The target was shikimate kinase from Pseudomonadota, with this sequence: MTAKNIIIVGITGVGKTTIGKVLSEKLDKQFIDLDKYIEVSCGVDIPTIFELEGEQGFRDRESLALKQVISQNDNYVLSLGGGCVIRAENRQIITRSNNLVLQLIADLKVIVERLVKSPNKRPLLANQDIQQKIENLFNERKEFYDAVSDLTVNTTNLKPAQVVSKVEQYL

The starting binder was a nanobody, numbered sequentially along its chain: EVQLVESGGGLVQAGESLRLSCAASGSIGFIYAMGWYRQPPGKQREGVAAIPYLGAANYAESVKGRFAISKANAKNTVYLQMNSLRPEDTAVYYCKVVTSDGDYWGQGTQVTVSS

Predicted starting complex, target first:
Amino acid sequence: MTAKNIIIVGITGVGKTTIGKVLSEKLDKQFIDLDKYIEVSCGVDIPTIFELEGEQGFRDRESLALKQVISQNDNYVLSLGGGCVIRAENRQIITRSNNLVLQLIADLKVIVERLVKSPNKRPLLANQDIQQKIENLFNERKEFYDAVSDLTVNTTNLKPAQVVSKVEQYL
Amino acid sequence: EVQLVESGGGLVQAGESLRLSCAASGSIGFIYAMGWYRQPPGKQREGVAAIPYLGAANYAESVKGRFAISKANAKNTVYLQMNSLRPEDTAVYYCKVVTSDGDYWGQGTQVTVSS
């Protein structure tokens, strides 16, 4: 009705992909993961992009991918990488048009548990002190997540279906 | 469920052409890329050509200039035009579709190029 597209933001490990898939199925929207789009378009995984081009090179590709996906698609749930909100130009794109921006948050313990399964998929989290790194990343980015979000849902004690119900009620 | 329907394989003489097609149907998610792989007799499966949702097609060196990949997004269909075929192009050719729900493979179609 009011929002045709949903964009999901939040720190890495908070469950954006899981919630995004369930939400897209419930709302009959296509699910798009921006990080997956970048990897397929480049033919290599994100850690390799960081290795070859540095963080700046990745952020340039991320900004381009965001523009491409939003301009060429409609009726989607789009999951963004945790750092996509850092650039002001990306925040302007995210908050324009008919987008509902959903921020997911969760207790640090829950996020750490999820990331233990796949720590190597996130180059900025390759260090040993994952808990401190996640907390630092969130604190650095919190204002950007808050600035773009229309709805914030704490998923710590919620199953995916309950998160989806909260989003549906807001729509 | 996702279904991949491949067609266009067969037996041809060296120097001739074939066109493969692969149509994806069913409850398929967002398609990030479509492409073709092949498995020559007694060898491992290898990439032939791929085309991302947006962006340029890419090709294995052994087929550049002879093969052309294209797509029809409205039909969720990928094509492989194979020109100037050689006996070493003999293989089972597989369609691959990379989607939000996972990667899918076709059942394969035999291409045999006789000298």

All structures and all changes in binding were computed, not measured.

## Variant 1: Tyr32 to Ile

The first change was Tyr32 to Ile, in the binder's CDR1 loop. The tyrosine lay against Lys36, Tyr37 and Val40 on a target helix and hydrogen-bonded to the backbone of the target's Asp33.

Relative to the starting design, the change made the predicted interaction far weaker. The variant could not be placed reliably on the target. Isoleucine is hydrophobic but has neither a flat ring nor a hydroxyl, so packing and hydrogen bonding may both have suffered. The starting sequence remained the working design, the best so far and the basis for the next change.

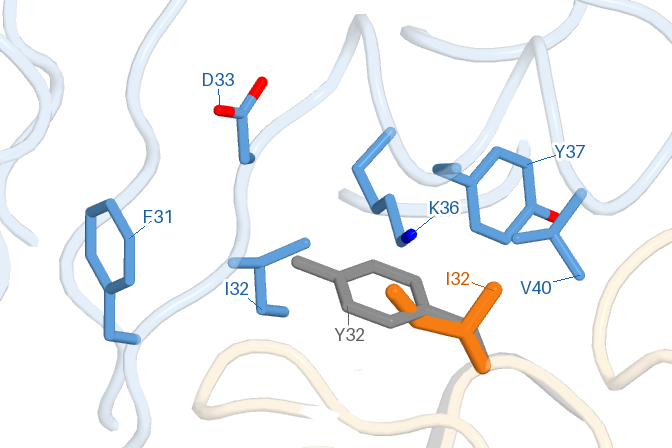
Tyr32 to Ile is overlaid on the earlier pose, with the old side chain gray, the new one orange, and target residues including Asp33, Tyr37 and Val40 blue. The close-ups each come from a single predicted structure, whose polar contacts are dashed; only those that persist from model to model count as bonds in the text.

## Variant 2: Thr99 to Ser

Thr99 to Ser removed a methyl group from a CDR3 residue that had no consistent contact with the target. For this variant, the predicted strength of binding stayed about the same. Serine did not engage the target either, which probably explained the indifference. The working design kept Thr99.

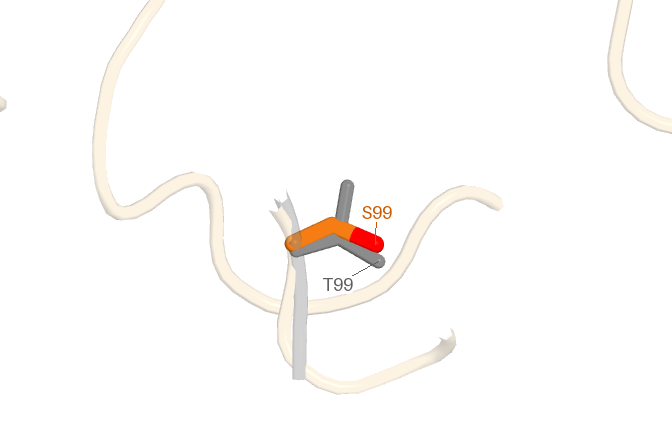
Thr99 to Ser is shown with no target residue near enough to draw.

## Variant 3: Positions 30, 53 and 54

This variant combined Phe30 to Ile in CDR1 with Tyr53 to Phe and Leu54 to Ser in CDR2. Phe30 rested against the target's Ile32 and Tyr37. Tyr53 also met Tyr37 and hydrogen-bonded to Asn73 in a target loop, while Leu54 touched the target's Gln68 and Gln72.

The modelled interface bound far worse, with no dependable binding arrangement. Each change removed something potentially useful (a ring, a hydroxyl or a hydrophobic side chain), so none could be blamed alone. All were discarded.

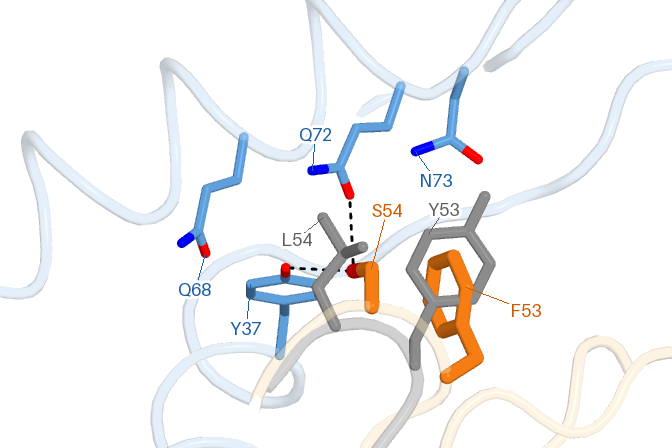
Leu54 to Ser and Tyr53 to Phe appear with the target's Tyr37, Gln68, Gln72 and Asn73.

## Variant 4: Tryptophan and positive charges

The same binder positions, which contacted the target around Tyr37 and Gln68, next received Phe30 to Trp, Tyr53 to Lys and Leu54 to Arg. The prediction was a far poorer binder than the working design, and its position on the target was uncertain. The larger ring may have fitted badly, or the flexible, charged side chains may have been poor substitutes for the original packing surfaces. None was kept.

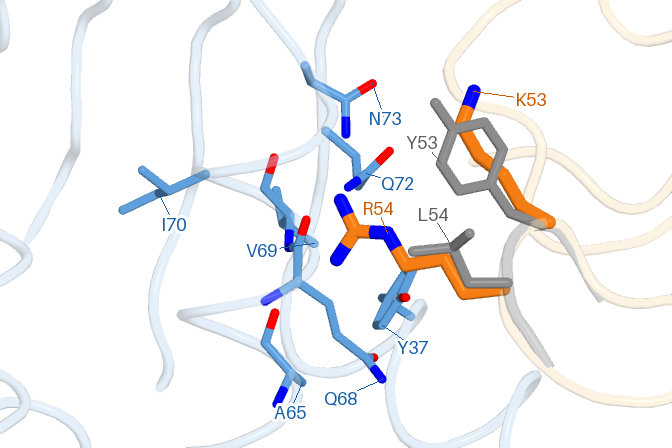
Leu54 to Arg and Tyr53 to Lys are superimposed on the earlier pose near the target's Tyr37, Gln68 and Asn73.

## Variant 5: Smaller side chains

Phe30 to Leu, Tyr32 to Val and Leu54 to Gly shrank side chains that together reached the target's Ile32, Tyr37, Val40 and Gln68, among others. In silico, affinity fell far below that of the working design, and no trustworthy pose emerged. Losing the aromatic rings and the whole leucine side chain plausibly left too little surface to hold the target. The working design was unchanged.

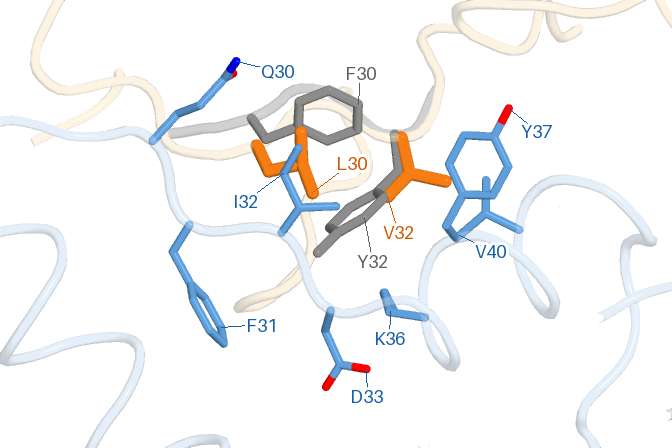
Tyr32 to Val and Phe30 to Leu are overlaid on the earlier pose beside the target's Ile32, Asp33, Tyr37 and Val40.

## Variant 6: Positions 54, 98 and 103

Leu54 to Asp came with Val98 to Tyr and Asp103 to Trp in CDR3. Leu54 lay against the target's Gln68 and Gln72, whereas Val98 only grazed the target's Lys36 and Val40, and Asp103 just reached that lysine.

Together, the changes made the computed interaction far weaker than the working design's, and they were dropped. Without a reliable pose, the cause stayed open. Crowding by the new rings and a charge in place of leucine were both possibilities.

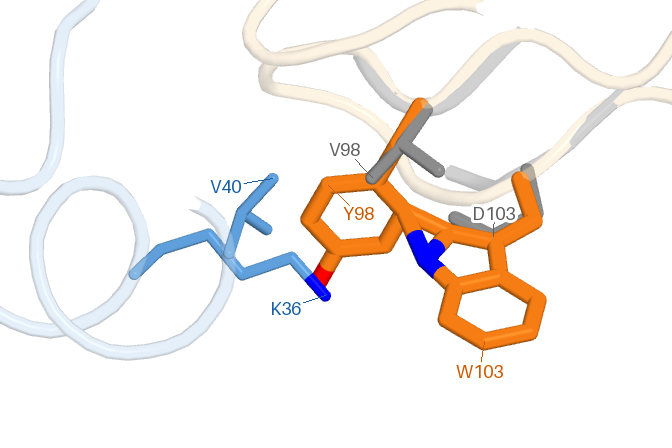
Val98 to Tyr and Asp103 to Trp are placed on the earlier pose next to the target's Lys36 and Val40.

## Variant 7: Leu54 to Phe

Leu54 to Phe altered only the binder residue beside the target's Gln68 and Gln72. The expected strength of binding persisted at about the same level. Phenylalanine kept those contacts and also reached the target's Tyr37. The site apparently had room for another hydrophobic side chain, but an added contact did not guarantee a gain. The working design retained leucine.

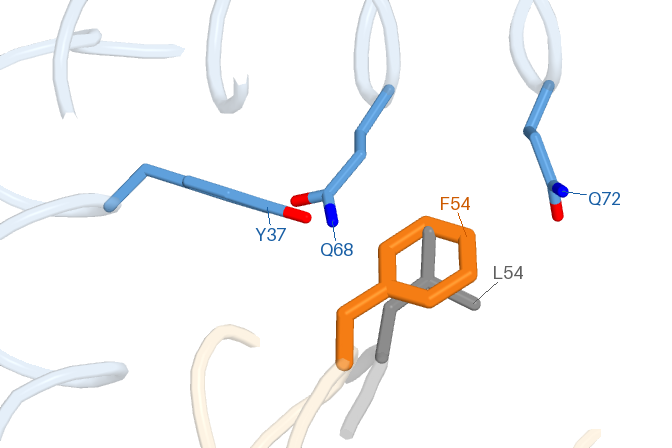
Leu54 to Phe is shown with the target's Tyr37, Gln68 and Gln72.

## Variant 8: Tyr32 to Trp

Tyr32 to Trp enlarged the binder's aromatic residue that bridged the target's Asp33 backbone and the adjoining helix. This interface was predicted to bind far worse, and its geometry was unresolved. Being aromatic was evidently not enough: tryptophan is bulkier and holds its hydrogen-bond donor in a different place. Tyrosine stayed.

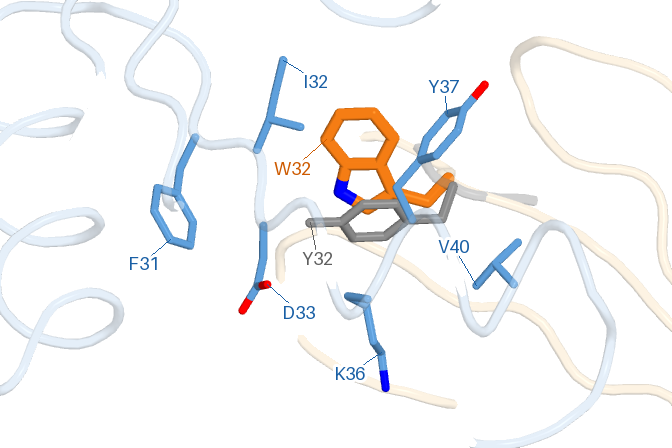
Tyr32 to Trp appears among the target's Asp33, Lys36, Tyr37 and Val40.

## Variant 9: Positions 33, 58 and 101

This variant carried Ala33 to Gly in CDR1, Asn58 to Thr in CDR2 and Asp101 to Asn in CDR3. The binder's Ala33 brushed the target's Val40, and the other two made no lasting contact.

It was predicted to be a far better binder and became the working design. The contacts did not explain the gain. Gly33 still only skimmed Val40, Thr58 and Asn101 made no stable contacts, and the binder's Leu54 lost its packing against the target's Gln72. Glycine might have eased the backbone next to Tyr32, or removing a negative charge might have helped, but no change was tested alone.

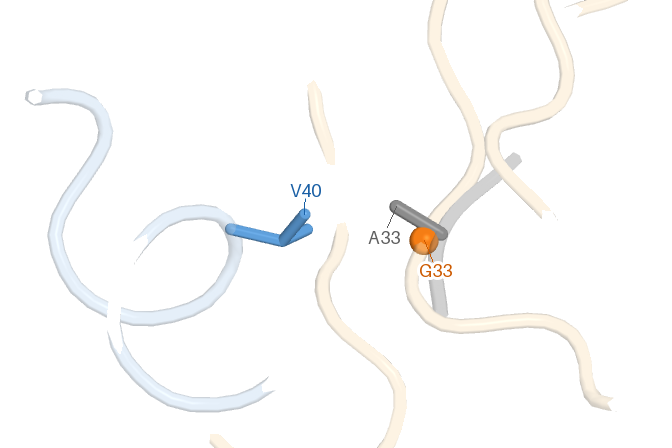
Ala33 to Gly is shown beside the target's Val40.

## Variant 10: Positions 32, 98 and 100

Tyr32 to Thr, Val98 to Pro and Ser100 to Arg came next. Tyr32 lay along the target's Lys36 to Val40 stretch, which Val98 touched lightly. Ser100 sat against Phe31 in a target strand and hydrogen-bonded to its backbone.

Computed affinity declined steeply relative to the working design, and the binder adopted a different pose. Pro98 now pressed against the target's Glu39, Val40 and Gly43, while Thr32 and Arg100 made only glancing contacts around Val40. The new packing apparently could not replace the lost ring and hydrogen bonds. The changes were discarded.

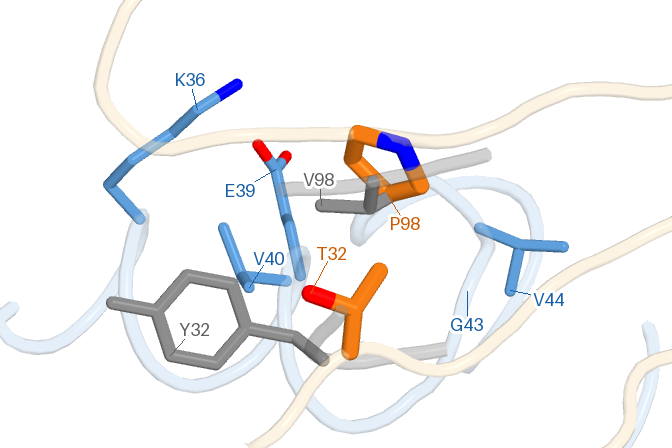
Tyr32 to Thr and Val98 to Pro are shown near the target's Glu39, Val40 and Gly43, with the old binder laid onto the new pose.

## Variant 11: Gly33 to Asp

Gly33 to Asp added a charged side chain where the binder had only faint contact with the target's Val40. Relative to the working design, this made the predicted interaction much weaker. Aspartate sat more fully against Val40, but a carboxylate beside a hydrocarbon gives up water without gaining a polar partner. That cost probably outweighed the closer contact, and glycine was retained.

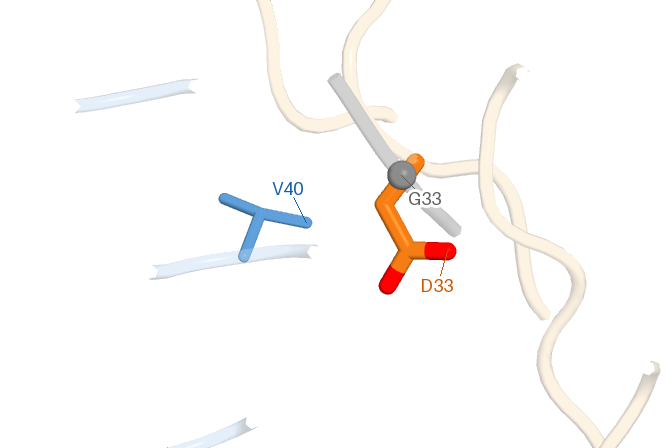
Gly33 to Asp appears next to the target's Val40.

## Variant 12: Tyr32 to Phe

Tyr32 to Phe kept the ring that lay against the target helix and removed only the hydroxyl, the side chain's link to the backbone of the target's Asp33. The modelled strength of binding shrank sharply, and the binder could no longer be positioned with confidence. So large an effect from so small a change suggested that the hydrogen bond was central to the interface. Tyr32 was kept.

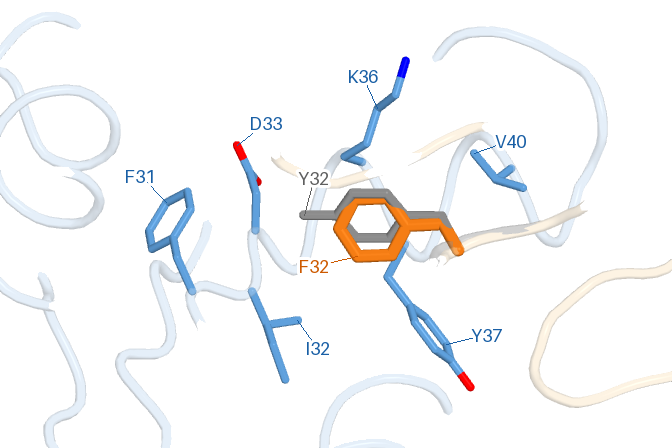
Tyr32 to Phe is superimposed on the earlier pose with the target's Asp33, Lys36, Tyr37 and Val40.

## Variant 13: Changes in CDR1 and CDR3

Tyr32 to Ile was combined with Val98 to Gln and Ser100 to Tyr. Tyr32 and Ser100 both hydrogen-bonded to the target's backbone, and Val98 grazed its Lys36 and Val40. The computed interface bound far worse, with no convincing pose, and the variant was set aside. Isoleucine at position 32 had already been damaging alone, so little could be learned about its companions.

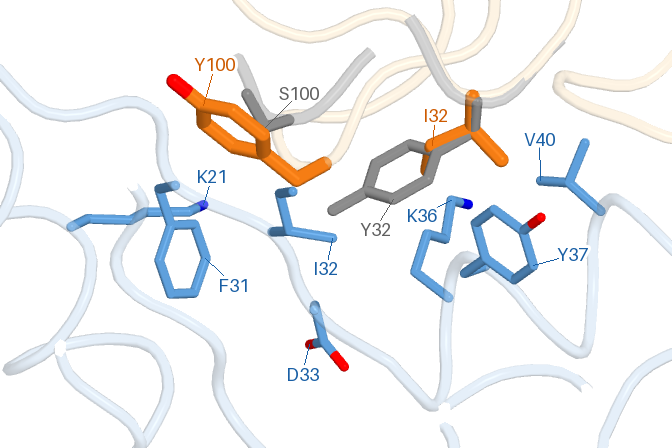
Tyr32 to Ile and Ser100 to Tyr are overlaid on the earlier pose near the target's Lys21, Phe31, Asp33 and Tyr37.

## Variant 14: Tyr32 to Arg

Tyr32 to Arg put a long, positively charged side chain where tyrosine had met the target's Asp33, Lys36, Tyr37 and Val40. It was expected to be a much poorer binder than the working design, and its placement was unreliable. Arginine can donate hydrogen bonds, but it probably could not reproduce the ring's fit, and the target's Lys36 may have repelled it. The change was not carried forward.

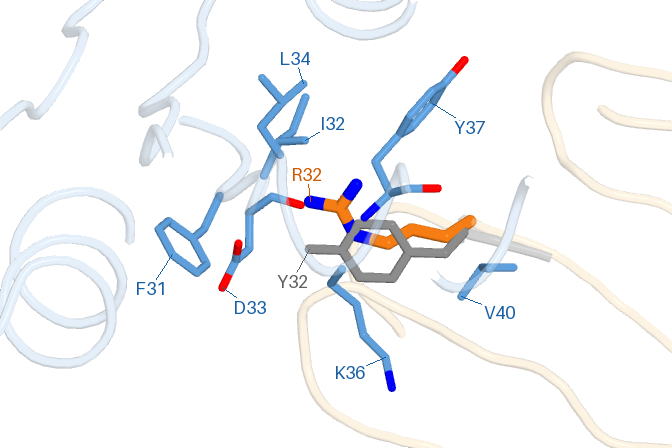
Tyr32 to Arg is placed on the earlier pose among the target's Asp33, Lys36, Tyr37 and Val40.

## Variant 15: Tyr53 to Asp

Tyr53 to Asp replaced the CDR2 residue that leaned on the target's Tyr37 and hydrogen-bonded to its Asn73. In silico, affinity improved over the working design, and this variant took its place.

Aspartate gave up the bond to Asn73 but formed one to Tyr37 while staying in contact with it. Its neighbors also gained: the binder's Pro52 met the target's Val40, and Leu54 reached Tyr37 and used its own backbone to hydrogen-bond to the target's Ser41. The shorter side chain may have let CDR2 settle closer to the helix.

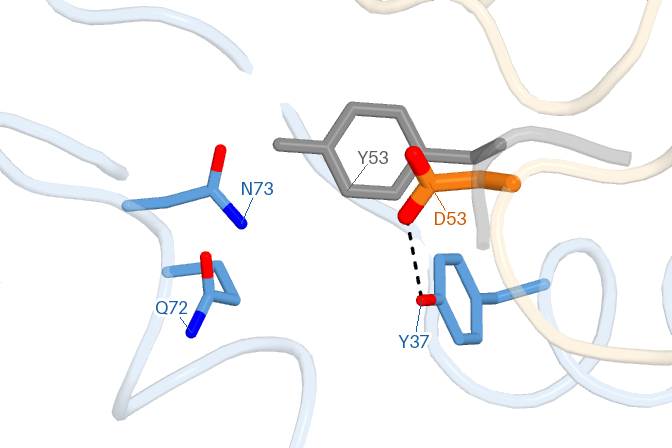
Tyr53 to Asp is shown with the target's Tyr37, Gln72 and Asn73.

## Variant 16: Aromatic exchanges

This variant combined Phe30 to Tyr, Tyr32 to Phe and Leu54 to Phe. All the original residues touched the target's Tyr37. Phe30 also met the target's Ile32, Tyr32 bonded to its Asp33, and Leu54 by now contacted its Ser41, Leu64 and Gln68.

The changes made the predicted interaction far weaker than the working design's and left no reliable pose. Losing the Tyr32 hydroxyl was a likely contributor, since that had been costly alone whereas Phe54 had been tolerated. The effect of Tyr30 remained unknown, and none of the changes was kept.

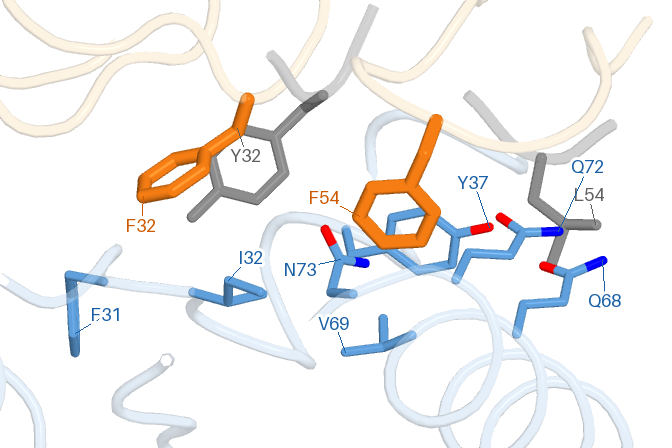
Tyr32 to Phe and Leu54 to Phe appear with the target's Ile32, Tyr37, Gln68 and Gln72.

## The resulting design

Variant 15 was the best overall, carrying Ala33 to Gly, Tyr53 to Asp, Asn58 to Thr and Asp101 to Asn. It was predicted to bind far better than the starting design, with a confidently modelled interface.

Its sequence was: EVQLVESGGGLVQAGESLRLSCAASGSIGFIYGMGWYRQPPGKQREGVAAIPDLGAATYAESVKGRFAISKANAKNTVYLQMNSLRPEDTAVYYCKVVTSNGDYWGQGTQVTVSS

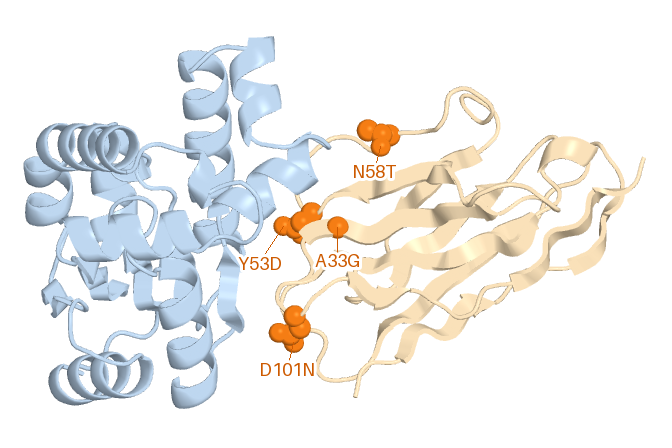
The whole final complex is shown with the target pale blue, the binder pale orange and the side chains that differ from the start as orange spheres.

## What the predictions favored

The predictions favored a binder that covered the target helix around Tyr37 and Val40 while hydrogen-bonding to the backbone of the neighboring strand. Tyrosine at binder position 32 did both, and every replacement fared far worse, even phenylalanine. The binder's Phe30 supplied a ring against the target's Ile32 and Tyr37, and its small, polar Ser100 bonded to the target's Phe31, although neither was changed alone.

In CDR2, a short hydrogen-bond acceptor, aspartate, was preferred to tyrosine at position 53, flanked by Pro52 and a hydrophobic residue at 54. Leucine served there, and phenylalanine matched it in the starting design. Gly33, Thr58 and Asn101 were favored as a set, for reasons the contacts did not reveal.

The clearest things to avoid in the binder were replacing Tyr32 and putting aspartate at position 33, against the target's Val40. Combinations that made position 54 polar or very small, or added bulk to CDR3, were also disfavored, though the individual changes could not be judged separately.